A nanobody against UPF0122 protein DEW35_01085

The starting design was a 122-residue nanobody whose three binding loops, CDR1 to CDR3, lay against a mostly helical surface of UPF0122 protein DEW35_01085 from an Oscillospiraceae bacterium. All structures and outcomes here are computed predictions, unverified by measurement.

Target sequence: MAEKNLLLGSLNDVYGEFLSDKQRRIVSAYYDEDLSLAEIAENENITRQAVLDLIKRASAKLNGLEKKYGYLDKFLSLKALSEKVKSGDKTALRKMLDIIDDI

Starting nanobody: EVQLQASGGGLVQAGGSLRLSCAASGSTSSILAMAWYRQSPGKERELVAKSIYTLIEYADSVKGRFTISNDAAKNTVDLQMNSLKPEDTAVYYCNAGNSIWAGEPGDDDTVWGQGTQVTVSS

Here is the predicted structure of the unmutated complex.
């Protein structure tokens, strides 16, 4: 649990359609399923270095999509603000509405 | 405006543990991410751990040894550092921001706390 990079898994959930099927699968195996590079390499019948290179390229593409579109940032902001609204923070409600209007 | 107060640094022997704490006050309702960064002499500041709502990111060098935790009700983020090594010696900085990019180069909408020294002796 503490060793997962949950951010990259979430970016894959949002933007994975823009990756190849192989990239999407390997990113999920590494970040969501916590498989080792060696296990993924065996499953995909490629080298460990090729798996690492593919993960680096896929991660860069996912980060680039998020810098361009910002959808994960907006989604997480809305979820965090929603919890504050439920606890009575009316300032958070205005901020949620502003984010929604910018979509 | 947001203010950050960090605490918990100090001197510890290799293999030991420390817990850092960072509390945010002021206009905290827009905080999405809180993070710990560190800087060793002669090196660039690097991410140690970041908490973004329920998502967590760790630097590879600290995975399995460090645990970040947050308390959204108190706007605090703690860093439990176990199995400390001499290479963990650095000034540790708390950061808070309104985006997933908090503390990264080019993100000007974040707040930094004062650094706290962590020294791990052999």
């Amino acid at each position: 649990m503490a060793e997962k990079n949950l951010l990259l898994g979430s970016l894959n959930d949002v933007y994975g359609e823009f990756l190849s099927d192989k990239q999407r699968r390997i990113v999920s195996a590494y970040y969501d399923e916590d498989l080792s590079l060696a296990e993924i390499a065996e499953n995909e019948n490629i080298t460990r270095q090729a798996v690492l290179d593919l993960i680096k390229r896929a991660s860069a593409k996912l980060n680039g999509l998020e810098k361009k579109y910002g959808y994960l940032d907006k989604f997480l902001s809305l979820k965090a603000l929603s919890e504050k609204v439920k606890s009575g923070d009316k300032t958070a409600l205005r901020k949620m509405l502003d984010i929604i209007d910018d979509i | 405006e947001v203010q950050l107060q960090a605490s918990g640094g100090g001197l510890v022997q290799a293999g030991g543990s420390l817990r850092l704490s960072c509390a945010a006050s002021g206009s905290t309702s827009s905080i999405l991410a809180m993070a710990w960064y560190r800087q060793s002499p002669g090196k660039e500041r690097e991410l140690v751990a970041k908490s973004i709502y329920t998502l967590i990111e760790y630097a590879d060098s600290v995975k399995g040894r460090f645990t970040i935790s947050n308390d959204a009700a108190k706007n605090t983020v703690d860093l439990q550092m176990n199995s400390l090594k001499p290479e963990d010696t650095a000034v540790y900085y708390c950061n808070a921001g309104n985006s997933i990019w908090a503390g990264e180069p080019g993100d000007d909408d974040t707040v930094w706390g004062q650094g706290t020294q962590v020294t791990v002796s052999s």

Numbering is sequential along each chain, not by an antibody scheme. In CDR1, the backbones of Thr28 and Ser29 hydrogen-bonded to target Lys84. In CDR2, Ile52 and Leu55 together covered target Leu6, Leu7 and Leu76, while Tyr53 rested on target Lys79 and Ala80. In CDR3, Ile100 and Trp101 met the target around its Glu66.

1. Per the model, binding after I100R in CDR3 fell far below that of the starting design. Ile100 had rested against target Glu66 and Asp73, with a backbone hydrogen bond to the latter. Arginine gave no reliable placement despite those acidic neighbours, suggesting that nonpolar fit mattered more than complementary charge.

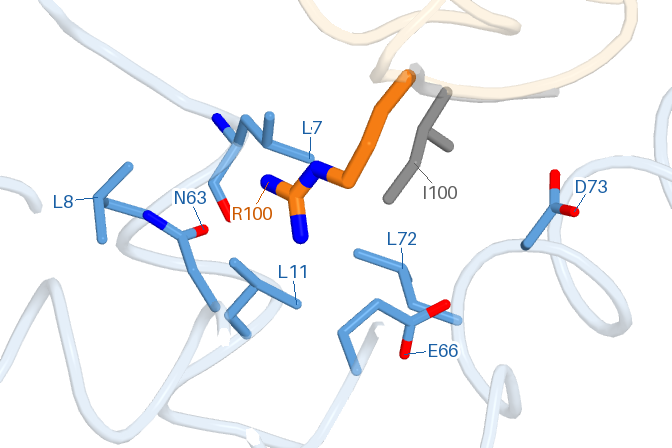
I100R, with the old side chain gray, the new one orange and target residues, including Glu66 and Asp73, blue. Each close-up shows one of several predicted models, with close polar atoms joined by dashes; some don't hold up in repeat predictions, and the text doesn't count them.

2. What I56Q, E57T, I100H and W101Y produced together was much weaker predicted binding. Ile56 had shared a backbone hydrogen bond with target Leu6, and Trp101 had covered target Asn63, Glu66 and Lys67. The complex became uncertain, perhaps because three hydrophobic side chains turned more polar, though no single mutation could be blamed.

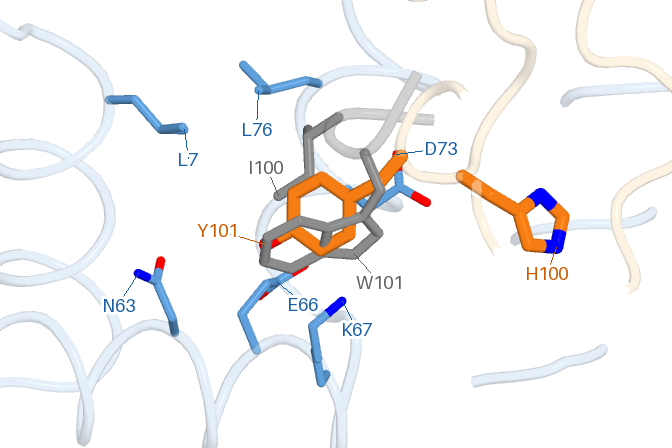
I100H and W101Y near target Asn63, Glu66, Lys67 and Asp73.

3. Y53E with L55I, both in CDR2, greatly weakened modelled binding. One put a charge where a ring had met target Lys79 and Ala80; the other shifted a side-chain branch among the target's leucines. Either could explain why the mutant found no dependable position.

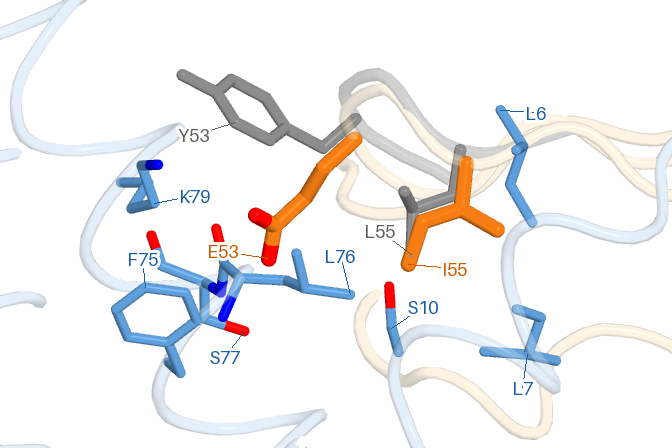
L55I and Y53E near target Leu6, Leu7, Leu76 and Lys79.

4. It would seem that I56P with D108T left predicted affinity far lower. Proline lacks an amide hydrogen and restricts the backbone, so it may have disrupted Ile56's pairing with target Leu6. Asp108 in CDR3 had no lasting contact, but without a trustworthy complex neither mutation could be cleared.

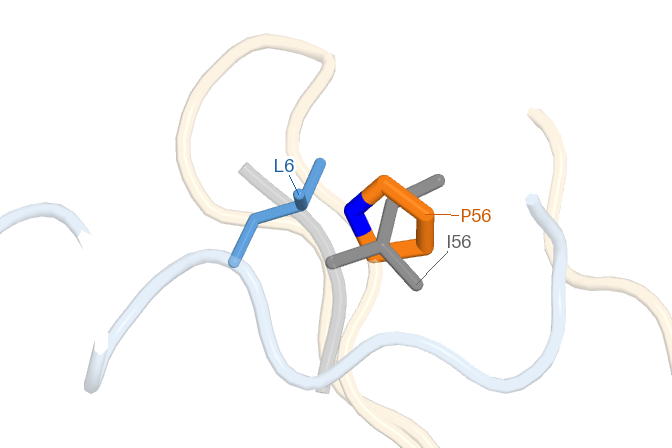
I56P beside target Leu6.

5. The CDR1 mutant S30G, modelled with the target, seemed no different as a binder. Glycine gave up most of serine's contact with target Lys95, while binder Ser29 settled against target Thr91 and Lys95, and binder Leu55 left target Leu6. Gains and losses may have cancelled, and the starting design was retained.

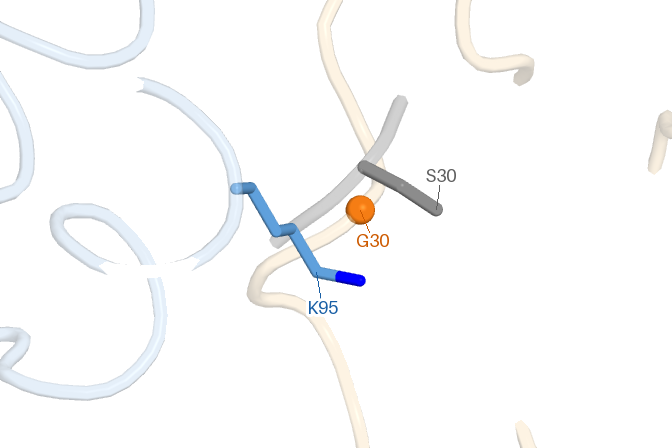
S30G beside target Lys95.

6. Introducing E57Y in CDR2 brought a steep decline in predicted binding. Glu57 had only grazed target Asn5 and Leu7. With tyrosine the nanobody could not be placed reliably, possibly because there was little room for a ring.

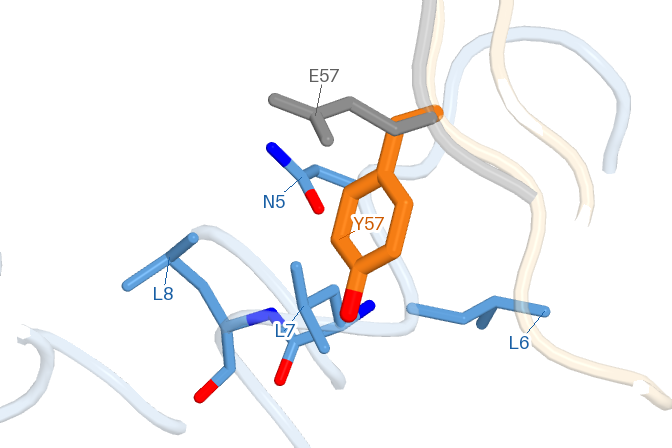
E57Y near target Asn5, Leu6, Leu7 and Leu8.

7. Per the model, binding after Y53F moved downward from the best design so far. Only the hydroxyl was removed from the ring lying on target Lys79 and Ala80, yet the arrangement became doubtful. That hydroxyl had shown no hydrogen bond to the target, so the contacts left the loss unexplained.

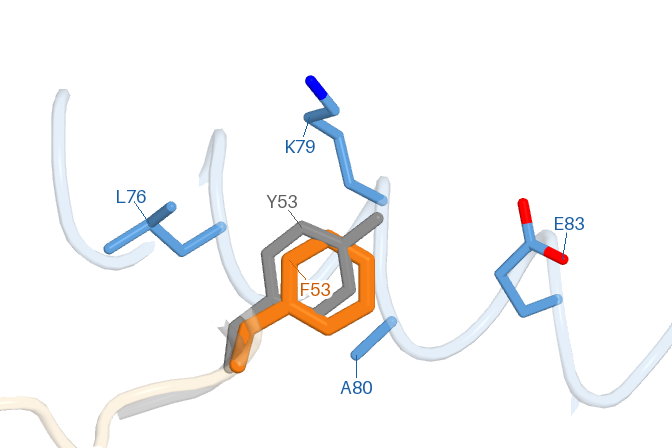
Y53F near target Leu76, Lys79, Ala80 and Glu83.

8. T28Q with Y53W produced far weaker computed binding. Thr28 had held target Lys84 through its backbone, which glutamine could in principle also do. Tryptophan's bulk against target Lys79 and Ala80 was thus the likelier cause, although no clear complex emerged to confirm it.

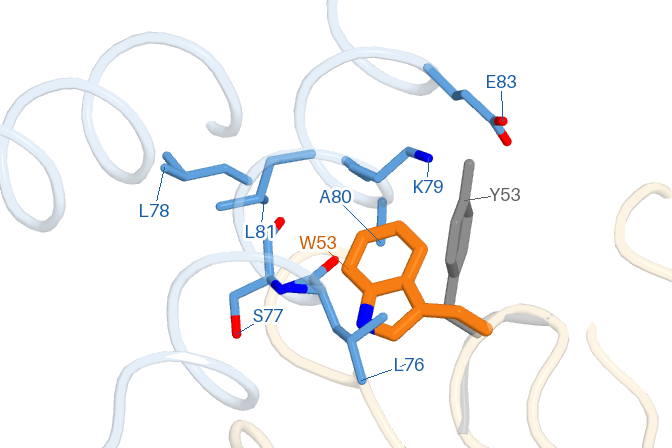
Y53W near target Leu76, Lys79, Ala80 and Glu83.

9. S29E with I31E in CDR1 sharply weakened predicted binding. Ser29 had hydrogen-bonded to target Lys84 and Lys95, and Ile31 had brushed that same Lys84. Glutamates might have paired with these lysines, but no convincing fit resulted; perhaps the loop needed serine's small size.

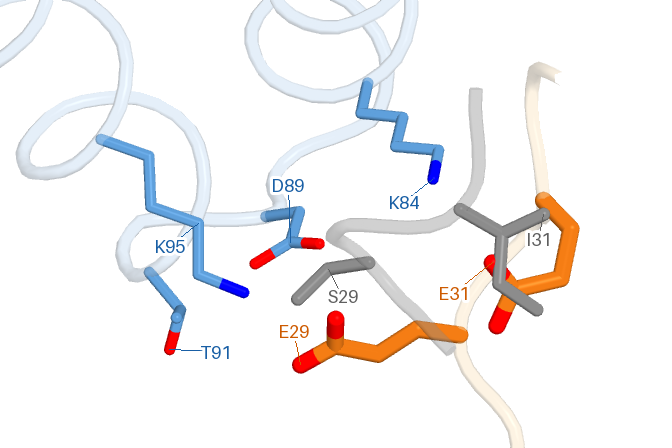
S29E and I31E near target Lys84, Asp89, Thr91 and Lys95.

10. Together, S29Q, L32I, I52L and L55A appeared to leave modelled affinity much lower. Binder Leu32 had touched target Leu76, Ile52 target Leu7, and Leu55 both of these plus target Leu6. Reshaping this hydrophobic cluster, or lengthening Ser29, could account for the uncertain placement that followed.

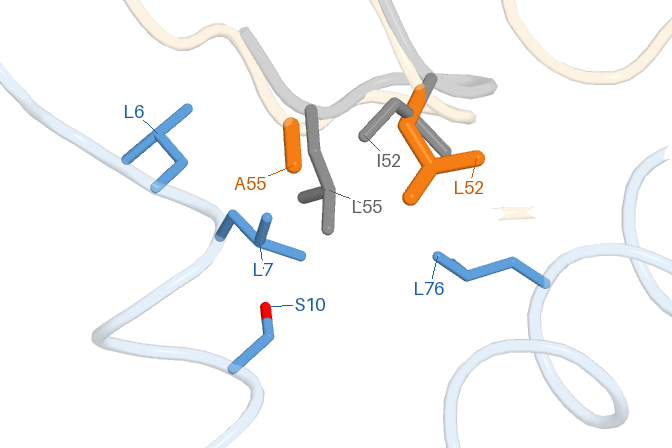
L55A and I52L near target Leu6, Leu7, Ser10 and Leu76.

11. The mutant with E57G in CDR2 and S99N in CDR3 was, as modelled, a stronger binder, and became the best design so far. Gly57 only skimmed target Leu6, and Asn99, like the serine before it, hardly reached target Asp73. Elsewhere, binder Ser29 gained a hydrogen bond to target Asp89 and contact with target Thr91 and Ala92, while binder Leu55 lost target Leu7 and Leu76. The pair may have let the loops reseat.

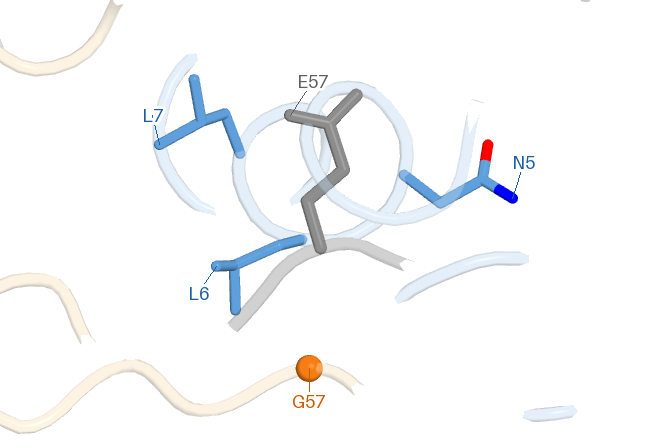
E57G near target Asn5, Leu6 and Leu7.

12. Introducing W101F into this new design gave a large decline in predicted binding. Trp101 in CDR3 had been lying against target Glu66, and phenylalanine yielded no dependable complex. The broader indole surface was probably needed there.

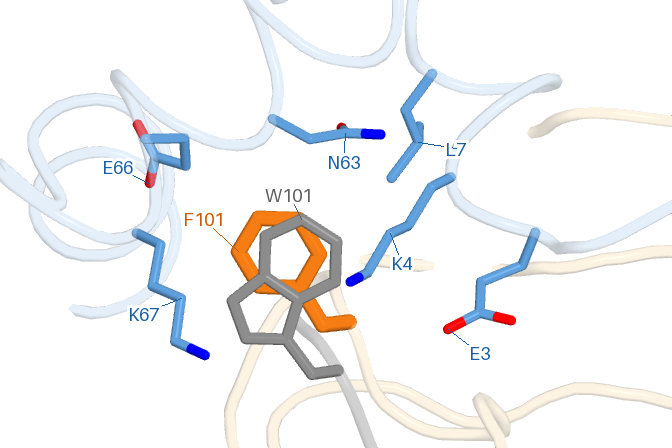
W101F near target Leu7, Asn63, Glu66 and Lys67.

13. Per the model, binding after K50N in CDR2 dropped far below the best design so far. Lys50 had made only glancing contact with target Leu6, too little to explain why the mutant lacked a well-defined position.

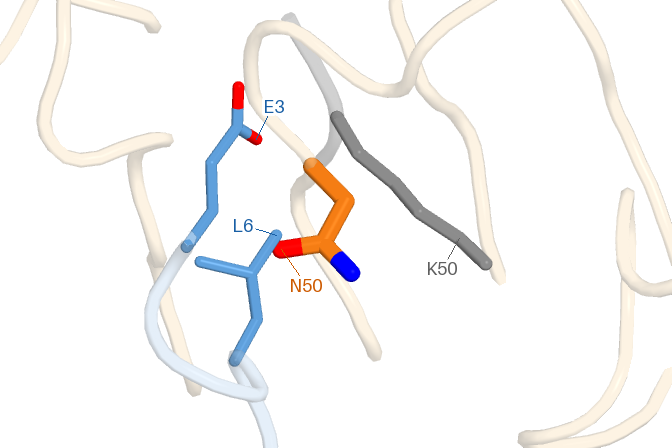
K50N near target Glu3 and Leu6.

14. What S29L, I52M, I56M and I100K produced was much weaker expected binding. Leucine could not keep Ser29's hydrogen bond to target Asp89, and lysine put a charge where Ile100 had met target Leu7 and Leu72. The methionines altered the surface facing target Leu6. With the complex unresolved, any of these may have contributed.

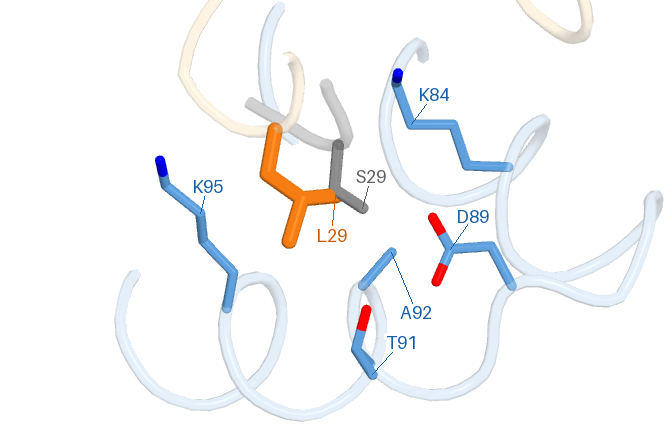
S29L near target Lys84, Asp89, Thr91, Ala92 and Lys95.

15. S30G, now in a binder carrying E57G and S99N, strengthened predicted binding and was kept. Ser30 had hydrogen-bonded to target Lys95, whereas glycine merely brushed target Lys84 and Lys95, so the contacts did not explain the gain. Since the mutation had been neutral earlier, its backbone freedom may have helped only once binder Ser29 reached target Asp89.

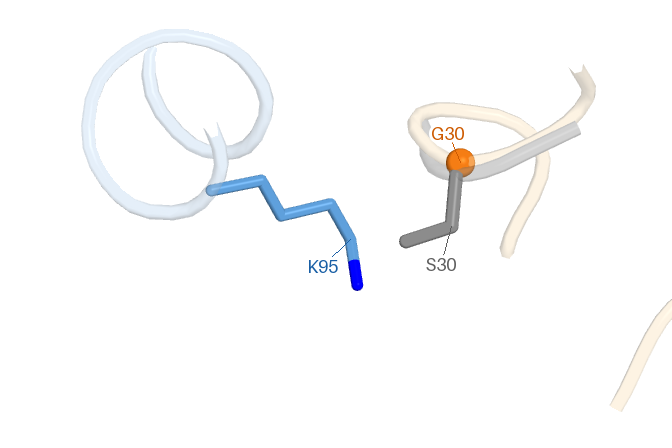
S30G next to target Lys95.

16. It would seem that S29T, Y53N, L55G and Y58F left computed affinity far lower. Threonine added a methyl at the closely surrounded Ser29, while asparagine and glycine removed bulk that had covered target Lys79, Ala80 and Leu6. Binder Tyr58 had scarcely met the target. No credible arrangement remained, and the causes could not be separated.

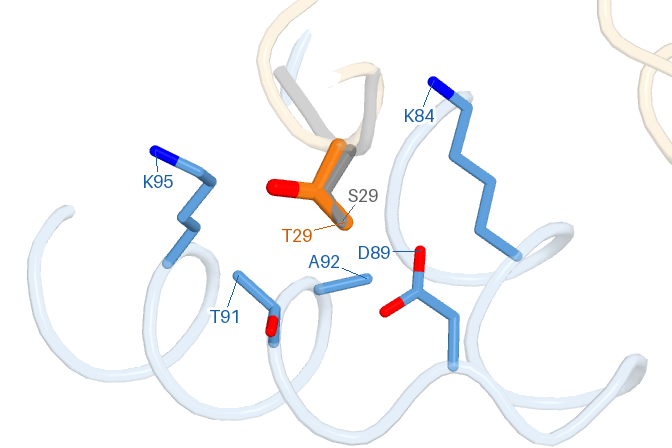
S29T near target Lys84, Asp89, Thr91, Ala92 and Lys95.

17. The mutant combining A33V, Y53V, T54E and N98D was modelled as a stronger binder, and all four mutations were carried forward. In CDR2, Val53 kept the contacts with target Lys79 and Ala80 and added target Leu76, while Glu54 formed a salt bridge with target Lys79 where threonine had had no steady partner. Val33 and Asp98 made no lasting contact. Binder Leu55 regained target Leu76, though binder Ile31 lost a backbone hydrogen bond to target Lys84. The charge pair and compact packing plausibly helped, but neither was tested alone.

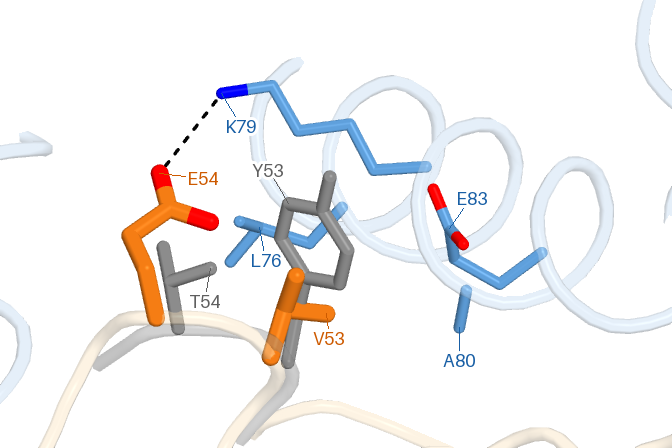
Y53V and T54E near target Leu76, Lys79, Ala80 and Glu83.

18. Introducing I52L with G57A in CDR2 brought a large decline in predicted binding. Leu52 kept target Leu6 and added target Leu7, and Ala57 pressed on target Leu6, which glycine had only skimmed. The added contacts did not explain the loss; crowding or reduced loop flexibility may have been responsible.

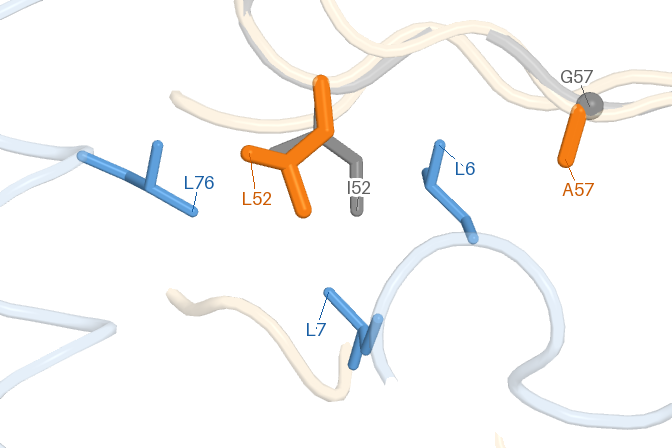
I52L and G57A near target Leu6, Leu7 and Leu76.

The best design overall was mutant 17, carrying S30G, A33V, Y53V, T54E, E57G, N98D and S99N. It was predicted to bind far better than the start, with moderate confidence in its interface.

Final nanobody: EVQLQASGGGLVQAGGSLRLSCAASGSTSGILVMAWYRQSPGKERELVAKSIVELIGYADSVKGRFTISNDAAKNTVDLQMNSLKPEDTAVYYCNAGDNIWAGEPGDDDTVWGQGTQVTVSS

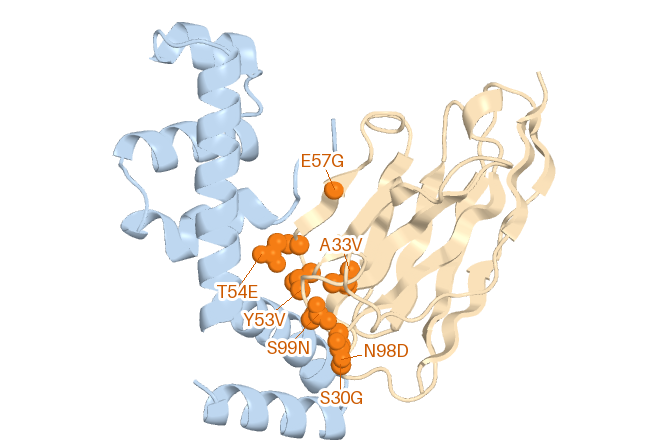
The whole final complex, with the target pale blue, the binder pale orange and side chains that differ from the start as orange spheres.

In CDR1, the predictions favored backbone hydrogen bonds from positions 28 and 29 to target Lys84, a small serine at 29 reaching target Asp89, and glycine at 30. They favored aliphatic side chains at binder positions 32, 52, 53 and 55 over target Leu6 and Leu76, with Lys50 alongside. An acid at 54 facing target Lys79 and glycine at 57 also featured, though each arrived with other mutations. In CDR3, they favored hydrophobic Ile100 and large aromatic Trp101 against target Leu7 and Glu66.

The predictions argued against a positive charge at binder position 100, a smaller ring at 101, a bulky ring at 57 and asparagine at 50. Enlarging Ser29 or replacing Ile52, Leu55 or Ile56 also fared badly, though these were tried only in combinations. Neither an opposite charge nearby nor added contact was enough to ensure better predicted binding.